Biochemist: How does a binder cover a site where greasy side chains lie among arginines, lysines and carboxylates? That is the problem posed by an exosome protein from unclassified Candidatus Bathyarchaeota.

The target, possibly a single domain of that protein: MHEEKLIKTAEITVFAHATEDEEKVKQAIKRIAPYEHSFEEQRLSGHYEDPITLLKSKISKKKEASDLLSNIISKLSSLDRQTLLDELPNRVDPQGNLFLRLDKQKAFNGKITLHENDPIRIKFKFQLPHKADPSLTIREYIVNLEEDET

The starting nanobody: QVQLVESGGGSVQAGGSLRLSCAASGYFGLMDLMGWFRQAPGKEREGVAALLRDVGIYYYADSVKGRFTVSLDNAKNTVYLQMNSLKPEDTALYYCAADLDPSNFVPLGPPDFYWGQGTQVTVSA

Predicted starting complex, target first:
Amino acid sequence: MHEEKLIKTAEITVFAHATEDEEKVKQAIKRIAPYEHSFEEQRLSGHYEDPITLLKSKISKKKEASDLLSNIISKLSSLDRQTLLDELPNRVDPQGNLFLRLDKQKAFNGKITLHENDPIRIKFKFQLPHKADPSLTIREYIVNLEEDET
Amino acid sequence: QVQLVESGGGSVQAGGSLRLSCAASGYFGLMDLMGWFRQAPGKEREGVAALLRDVGIYYYADSVKGRFTVSLDNAKNTVYLQMNSLKPEDTALYYCAADLDPSNFVPLGPPDFYWGQGTQVTVSA
């Protein structure tokens, strides 16, 4: 079974604050995911606050979604990869979605780092075997990607 | 595991105040969209108040606007609902809810994945 067939899609979501250049936020995404993007945009405003834009891009090609996760894992530091693996039960839902949160500010420079505040959010939808434990299966997937890197 | 645990419900006279808390654990408990829903006996569950975690954008149902305030303490992974000027029609089971997808914020619908067990609020005339 090829690993790229386990991932169906990826969805990227990020906020562009009123103080940020929306086009530069899109460029940060394209540095991490160098594929064709059709960004969906939703303007949000709060009471007494400047508008904020929610940007969303869906990667529907399985090869692109698989390549994206592989690229992220290969560029994460050893510490971030270990943190991801240790926290995996908290980053995988029962439906087989893997949720990553990457540093938006460092992404402007092409650096891939885990970060919880104001992140680039990436949701990977896996197609898992019947009755498979989602977090254990996804853990094995990630570990196998690391072995291919060496 | 992700878990949402509500507290702070109780009985109060009309005009009183209560503060509900919802403690979240794990990544799924700290969703980008967090909110409060309520269900009165024999009625459908309805959205009360919600917020987007990182940007401070708030939703309030018309029936509670100006009386209720939702807030988040990121350090404690806890969302609050401050309920002031309570009315008998606010009597309901109140649920904390969270969603991993911030695009579900407008229009406010039920979150897809995570609900608390609920905490009862009873307001007597």

Structural biologist: All the structures and binding effects here are computed, and none is measured. Numbering runs sequentially along each chain, without an antibody scheme. At the start, the nanobody's CDR2 covers target Phe15, Leu44 and Ile52, its Asp32 and Asp54 pair with target Arg101 and Arg121, and its CDR3 reaches target Phe99 and Lys56.

Biochemist: Would glutamate in place of the nanobody's Phe105 be a gain or a loss for binding?

Structural biologist: Neither one, by prediction, so the parent sequence, our best so far, stays. This CDR3 ring rests on target Leu44. Glutamate finds no steady partner, and binder Ile57 also leaves Leu44, so those contacts seem dispensable here.

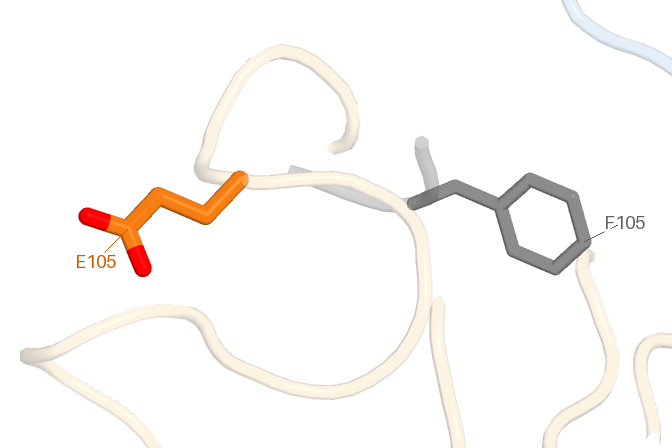
Glutamate in place of Phe105, with the old binder laid onto the new pose, the old side chain gray and the new orange; target residues, blue in close-ups, are too distant to draw. Only one of the repeated predictions is pictured each time, with dashes for its possible hydrogen bonds; the description keeps to bonds found in a majority of the models.

Biochemist: Tell me whether phenylalanine in place of Leu52 leaves binding better or worse.

Structural biologist: Neither; predicted binding looks about equal, and leucine stays. The ring keeps this CDR2 position's contact with target Phe15 and also reaches Leu44, to no evident benefit.

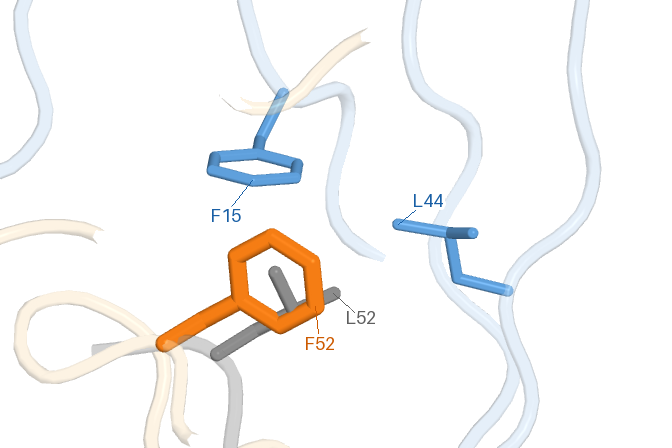
Phenylalanine in place of Leu52, with target Phe15 and Leu44.

Biochemist: With proline in place of Phe28 and arginine in place of Val55, how does the binder compare?

Structural biologist: It is predicted to bind worse than the parent sequence. Binder Phe28, in CDR1, has no stable contact, while Val55, in CDR2, lies against target Phe15 and His17. The variant cannot be placed reliably. A long, charged side chain may suit that patch poorly, but proline could also disturb CDR1.

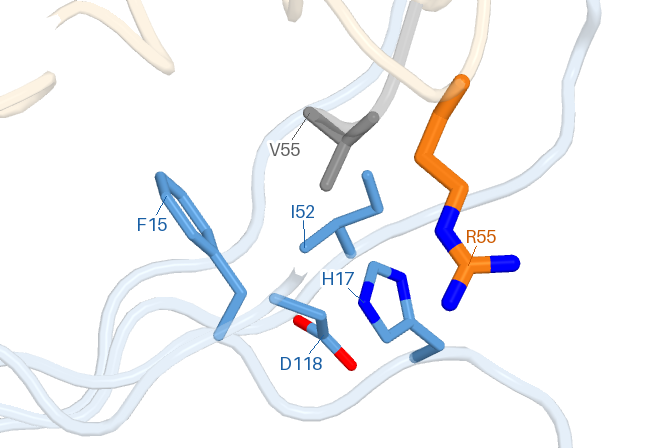
Arginine in place of Val55, with target Phe15, His17, Ile52 and Asp118.

Biochemist: Is glutamine in place of Tyr27 an upgrade or a downgrade?

Structural biologist: A predicted upgrade, and it enters the parent sequence. Either CDR1 side chain sits against target Asn90. Elsewhere, binder Asp32 stops packing against target Arg121, and binder Asp54 loses its salt bridge to target Arg101. An amide is a plausible neighbor for asparagine, but these contacts don't explain the gain.

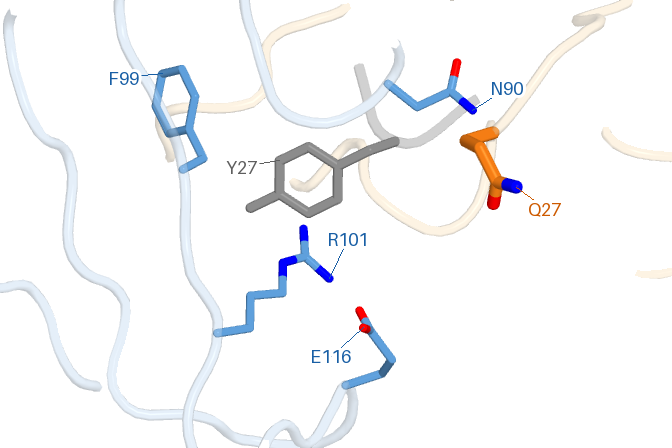
Glutamine in place of Tyr27, with target Asn90, Phe99, Arg101 and Glu116.

Biochemist: Would aspartate in place of Leu52 be a gain or a loss?

Structural biologist: A computed loss. Leucine covers target Phe15, and with aspartate no dependable binding arrangement emerges. A carboxylate probably gives up water beside that ring and gets little in return.

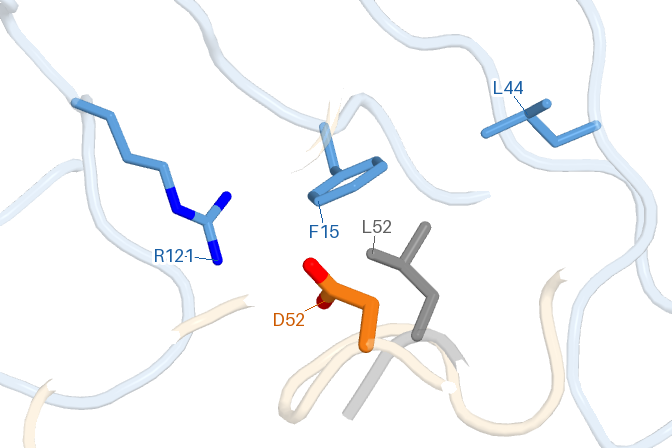
Aspartate in place of Leu52, with target Phe15, Leu44 and Arg121.

Biochemist: Tell me whether arginine in place of Val55, with threonine in place of Tyr58, leaves binding better or worse.

Structural biologist: Far worse, in the prediction. Binder Val55 nestles against target Phe15 and Ile52, whereas Tyr58, also in CDR2, only grazes target Tyr48. The variant's placement is uncertain. Two unfavorable steps now share this arginine, which casts suspicion on it, though neither isolates it.

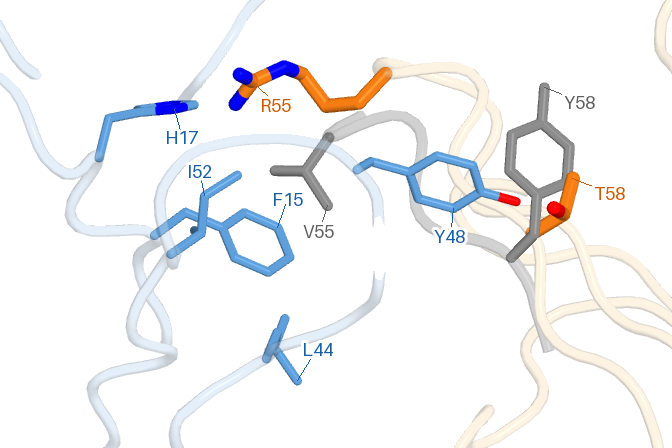
Arginine in place of Val55 and threonine in place of Tyr58, laid onto the earlier design's pose, with target Phe15, His17, Leu44, Tyr48 and Ile52.

Biochemist: With arginine in place of Leu52 and alanine in place of Val106, how does the binder compare?

Structural biologist: It is expected to bind worse. In the parent sequence, Leu52 meets target Phe15, and Val106, in CDR3, meets target Leu44. The variant has no trustworthy pose. Charge beside the ring could be responsible, as could alanine's smaller surface.

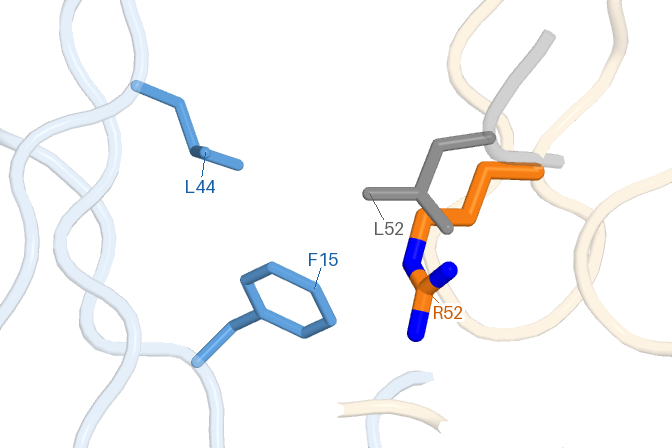
Arginine in place of Leu52, with target Phe15 and Leu44.

Biochemist: Is histidine in place of Val106 an upgrade or a downgrade?

Structural biologist: A modelled downgrade. Valine touches target Leu44, while histidine makes no lasting contact. The larger, more polar ring seems a poorer match for that hydrocarbon surface.

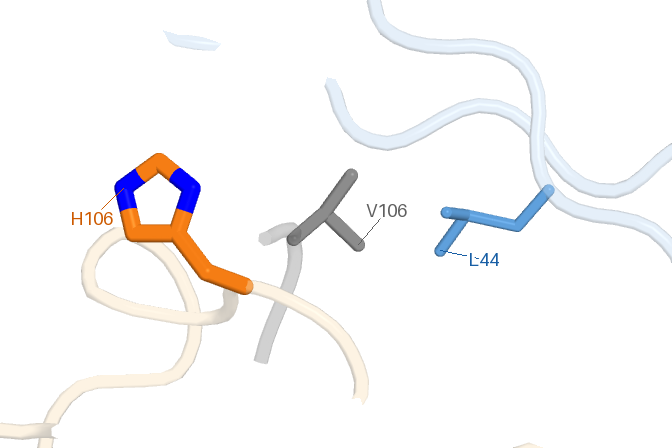
Histidine in place of Val106, with target Leu44.

Biochemist: Would proline in place of Leu30 be a gain or a loss?

Structural biologist: Neither one, as computed, so leucine stays. This CDR1 leucine lies against target Asn90 and Arg91, and proline keeps only Asn90. Meanwhile, binder Asp54 regains its salt bridge to target Arg101 and escapes the like charge of target Asp118, and binder Ile57 reaches target Phe15. The changes may cancel.

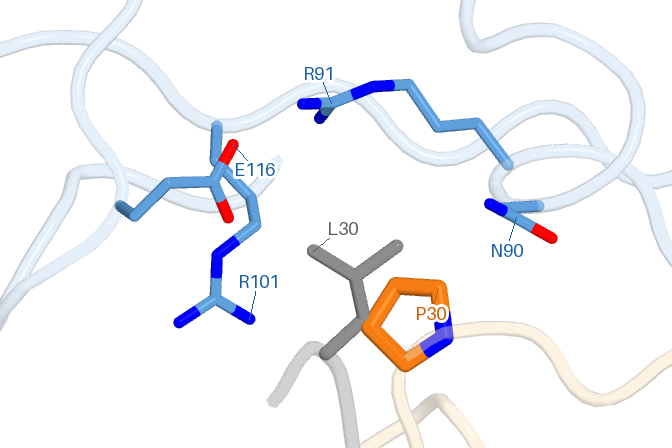
Proline in place of Leu30, with target Asn90, Arg91, Arg101 and Glu116.

Biochemist: Tell me whether aspartate in place of Gly29, with threonine in place of Tyr58, leaves binding better or worse.

Structural biologist: Better, by prediction, and both join the parent sequence. Binder Gly29, in CDR1, brushes target Arg101, as binder Tyr58 does target Tyr48. Neither replacement holds a steady contact, although binder Phe105 now settles on target Leu44. The benefit may be indirect, and neither substitution can be credited alone.

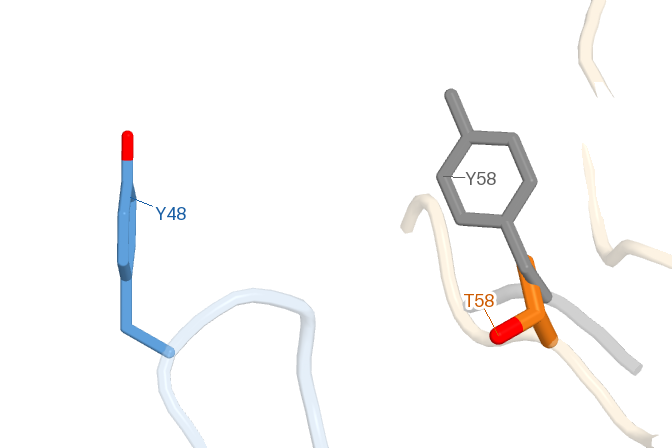
Threonine in place of Tyr58, with target Tyr48.

Biochemist: With serine in place of Leu30, how does the binder compare?

Structural biologist: It is predicted to bind worse. In this parent sequence, leucine contacts target Asn90 and Arg91, and its backbone hydrogen-bonds to target Arg101. Serine stays against Asn90 and hydrogen-bonds to that residue's backbone, but loses both arginines. The new bond apparently fails to repay those losses.

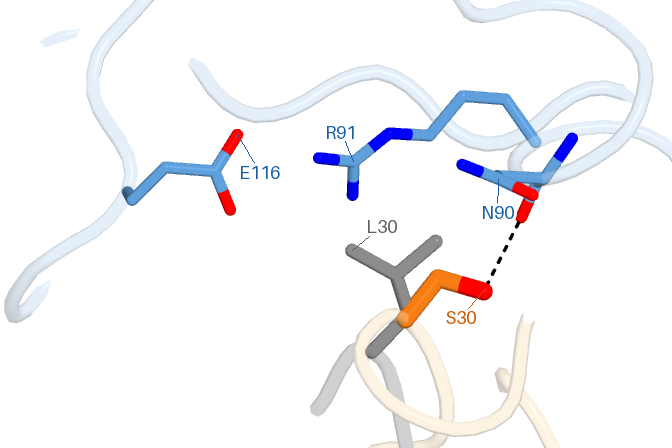
Serine in place of Leu30, with target Asn90, Arg91 and Glu116.

Biochemist: Is leucine in place of Val55 an upgrade or a downgrade?

Structural biologist: A predicted downgrade. Valine touches both target Phe15 and Ile52, whereas leucine keeps only Phe15, and binder Phe105 comes off target Leu44. Both side chains are greasy, so valine's compact, beta-branched shape probably matters.

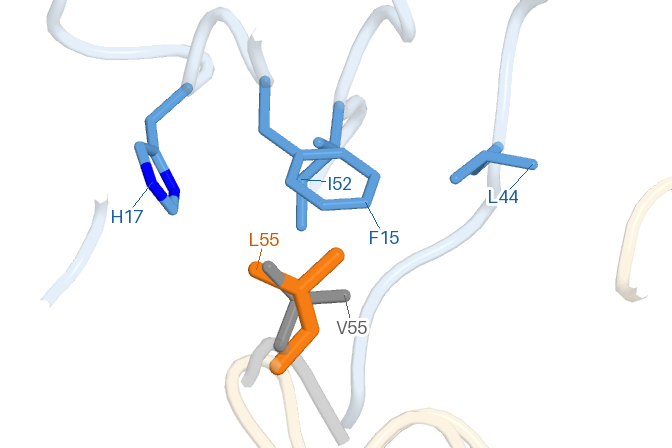
Leucine in place of Val55, with target Phe15, His17, Leu44 and Ile52.

Biochemist: Would glycine in place of Pro102 be a gain or a loss?

Structural biologist: A large computed loss. This CDR3 proline presses against target Arg121, and the glycine variant cannot be positioned with confidence. Glycine removes the ring's packing surface and frees the backbone, and either could hurt.

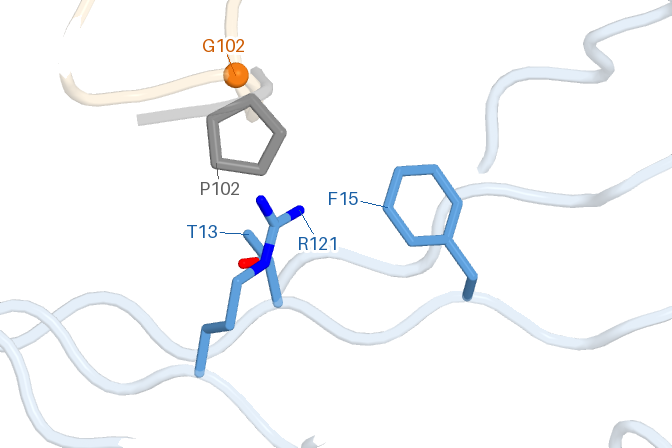
Glycine in place of Pro102, with target Thr13, Phe15 and Arg121.

Biochemist: Tell me whether methionine in place of Leu100 leaves binding better or worse.

Structural biologist: Better, as modelled, and it is carried forward. Both CDR3 side chains lie on target Phe99. Flexible methionine, with its polarizable sulfur, may fit the ring more closely, though the unchanged contact doesn't establish that.

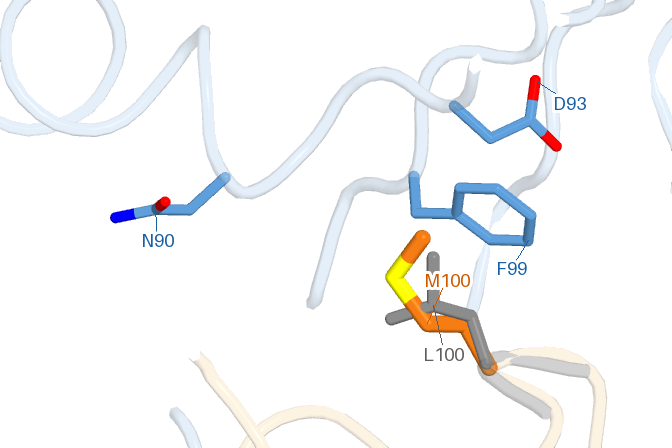
Methionine in place of Leu100, with target Asn90, Asp93 and Phe99.

Biochemist: With alanine in place of Pro102, how does the binder compare?

Structural biologist: It is expected to bind far worse. Proline here sits against target Phe15 and Arg121, while alanine only skims target Phe15 and Leu54. Binder Ser103 trades target Lys56 for a hydrogen bond to Glu11, and binder Leu30 loses its backbone bond to target Arg101. New packing, of binder Ile57 on target Glu49 and binder Asp101 on target Phe99, apparently cannot compensate.

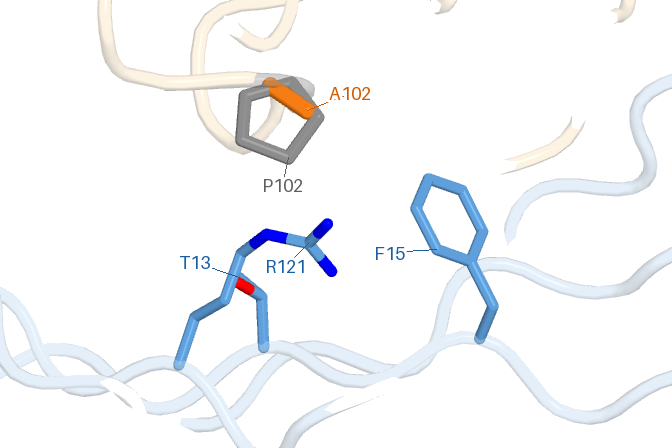
Alanine in place of Pro102, with target Thr13, Phe15 and Arg121.

Biochemist: Is glycine in place of Leu108 an upgrade or a downgrade?

Structural biologist: A downgrade, in the prediction. Neither residue steadily touches the target, yet binder Phe105 loses target Leu44 and binder Val106 loses target Gln42. The leucine may brace CDR3 so that its neighbors can reach their partners.

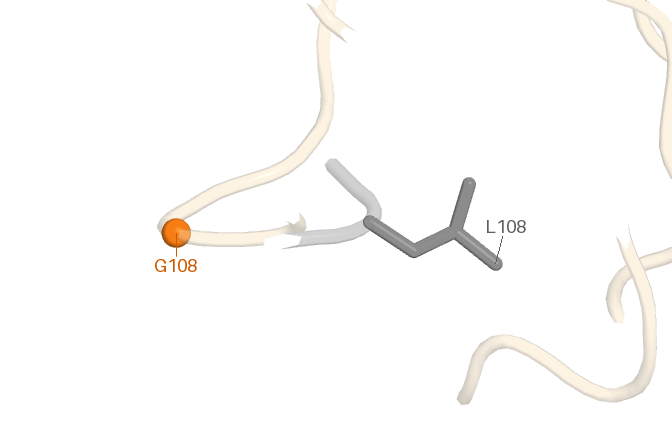
Glycine in place of Leu108, with the old binder laid onto the new pose and no target residue near enough to draw.

Biochemist: With Met100 now in the parent sequence, would glycine in place of Pro102 be a gain or a loss?

Structural biologist: Again a large predicted loss. Proline's contacts with target Phe15 and Arg121 give way to a glancing touch on target Leu54, and the binder shifts. Its Asp54, Val55 and Tyr59 pick up target Arg101, His17 and Leu44, respectively. But its Leu30 and Ser103 lose their hydrogen bonds to target Arg101 and Lys56, and its Ile57 leaves Leu44. Proline seems to hold the wider interface in register.

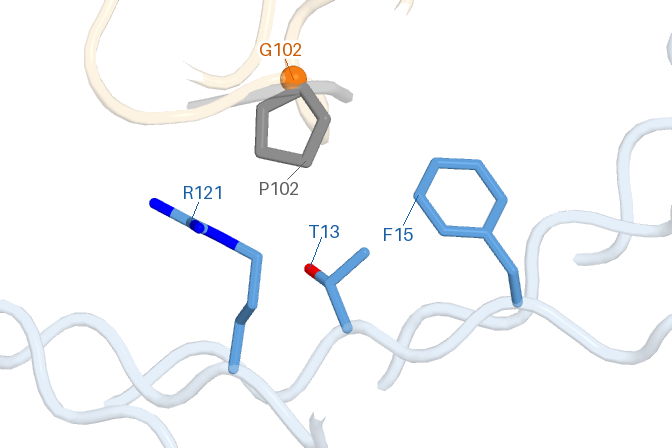
Glycine in place of Pro102, with target Thr13, Phe15 and Arg121.

Biochemist: Which design comes out best overall?

Structural biologist: The one with glutamine in place of Tyr27, aspartate in place of Gly29, threonine in place of Tyr58 and methionine in place of Leu100. It is predicted to bind far better than the starting nanobody, with moderate confidence in the modelled interface.

Its sequence: QVQLVESGGGSVQAGGSLRLSCAASGQFDLMDLMGWFRQAPGKEREGVAALLRDVGITYYADSVKGRFTVSLDNAKNTVYLQMNSLKPEDTALYYCAADMDPSNFVPLGPPDFYWGQGTQVTVSA

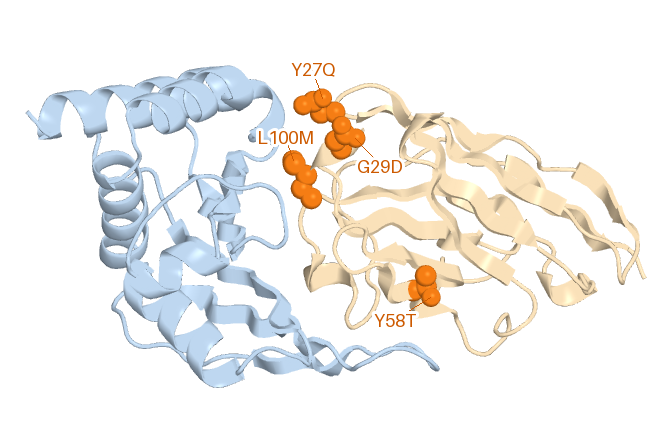
The whole final complex, with the target pale blue, the binder pale orange and the side chains that differ from the start as orange spheres.

Biochemist: So what does this target want from a binder?

Structural biologist: The predictions favor well-fitted nonpolar side chains around target Phe15. On the binder, that means proline at 102 above all, valine at 55, and leucine or phenylalanine at 52. They also favor methionine at 100 against target Phe99, glutamine at 27 and leucine or proline at 30 beside target Asn90, and valine over histidine at 106. Binder Asp29 and Thr58 are supported only as a pair.

The modelled polar contacts join binder Asp32 to target Arg101 and Arg121, binder Asp54 to target Arg121, binder Asp101 to target Lys123, and binder Ser103 to target Lys56, although no step substitutes those residues.

The predictions argue against putting charge beside target Phe15. In the binder, they also disfavor extra bulk at 55, serine at 30, alanine or glycine at 102, and glycine at 108, where a side chain appears to matter even without a steady hold on the target.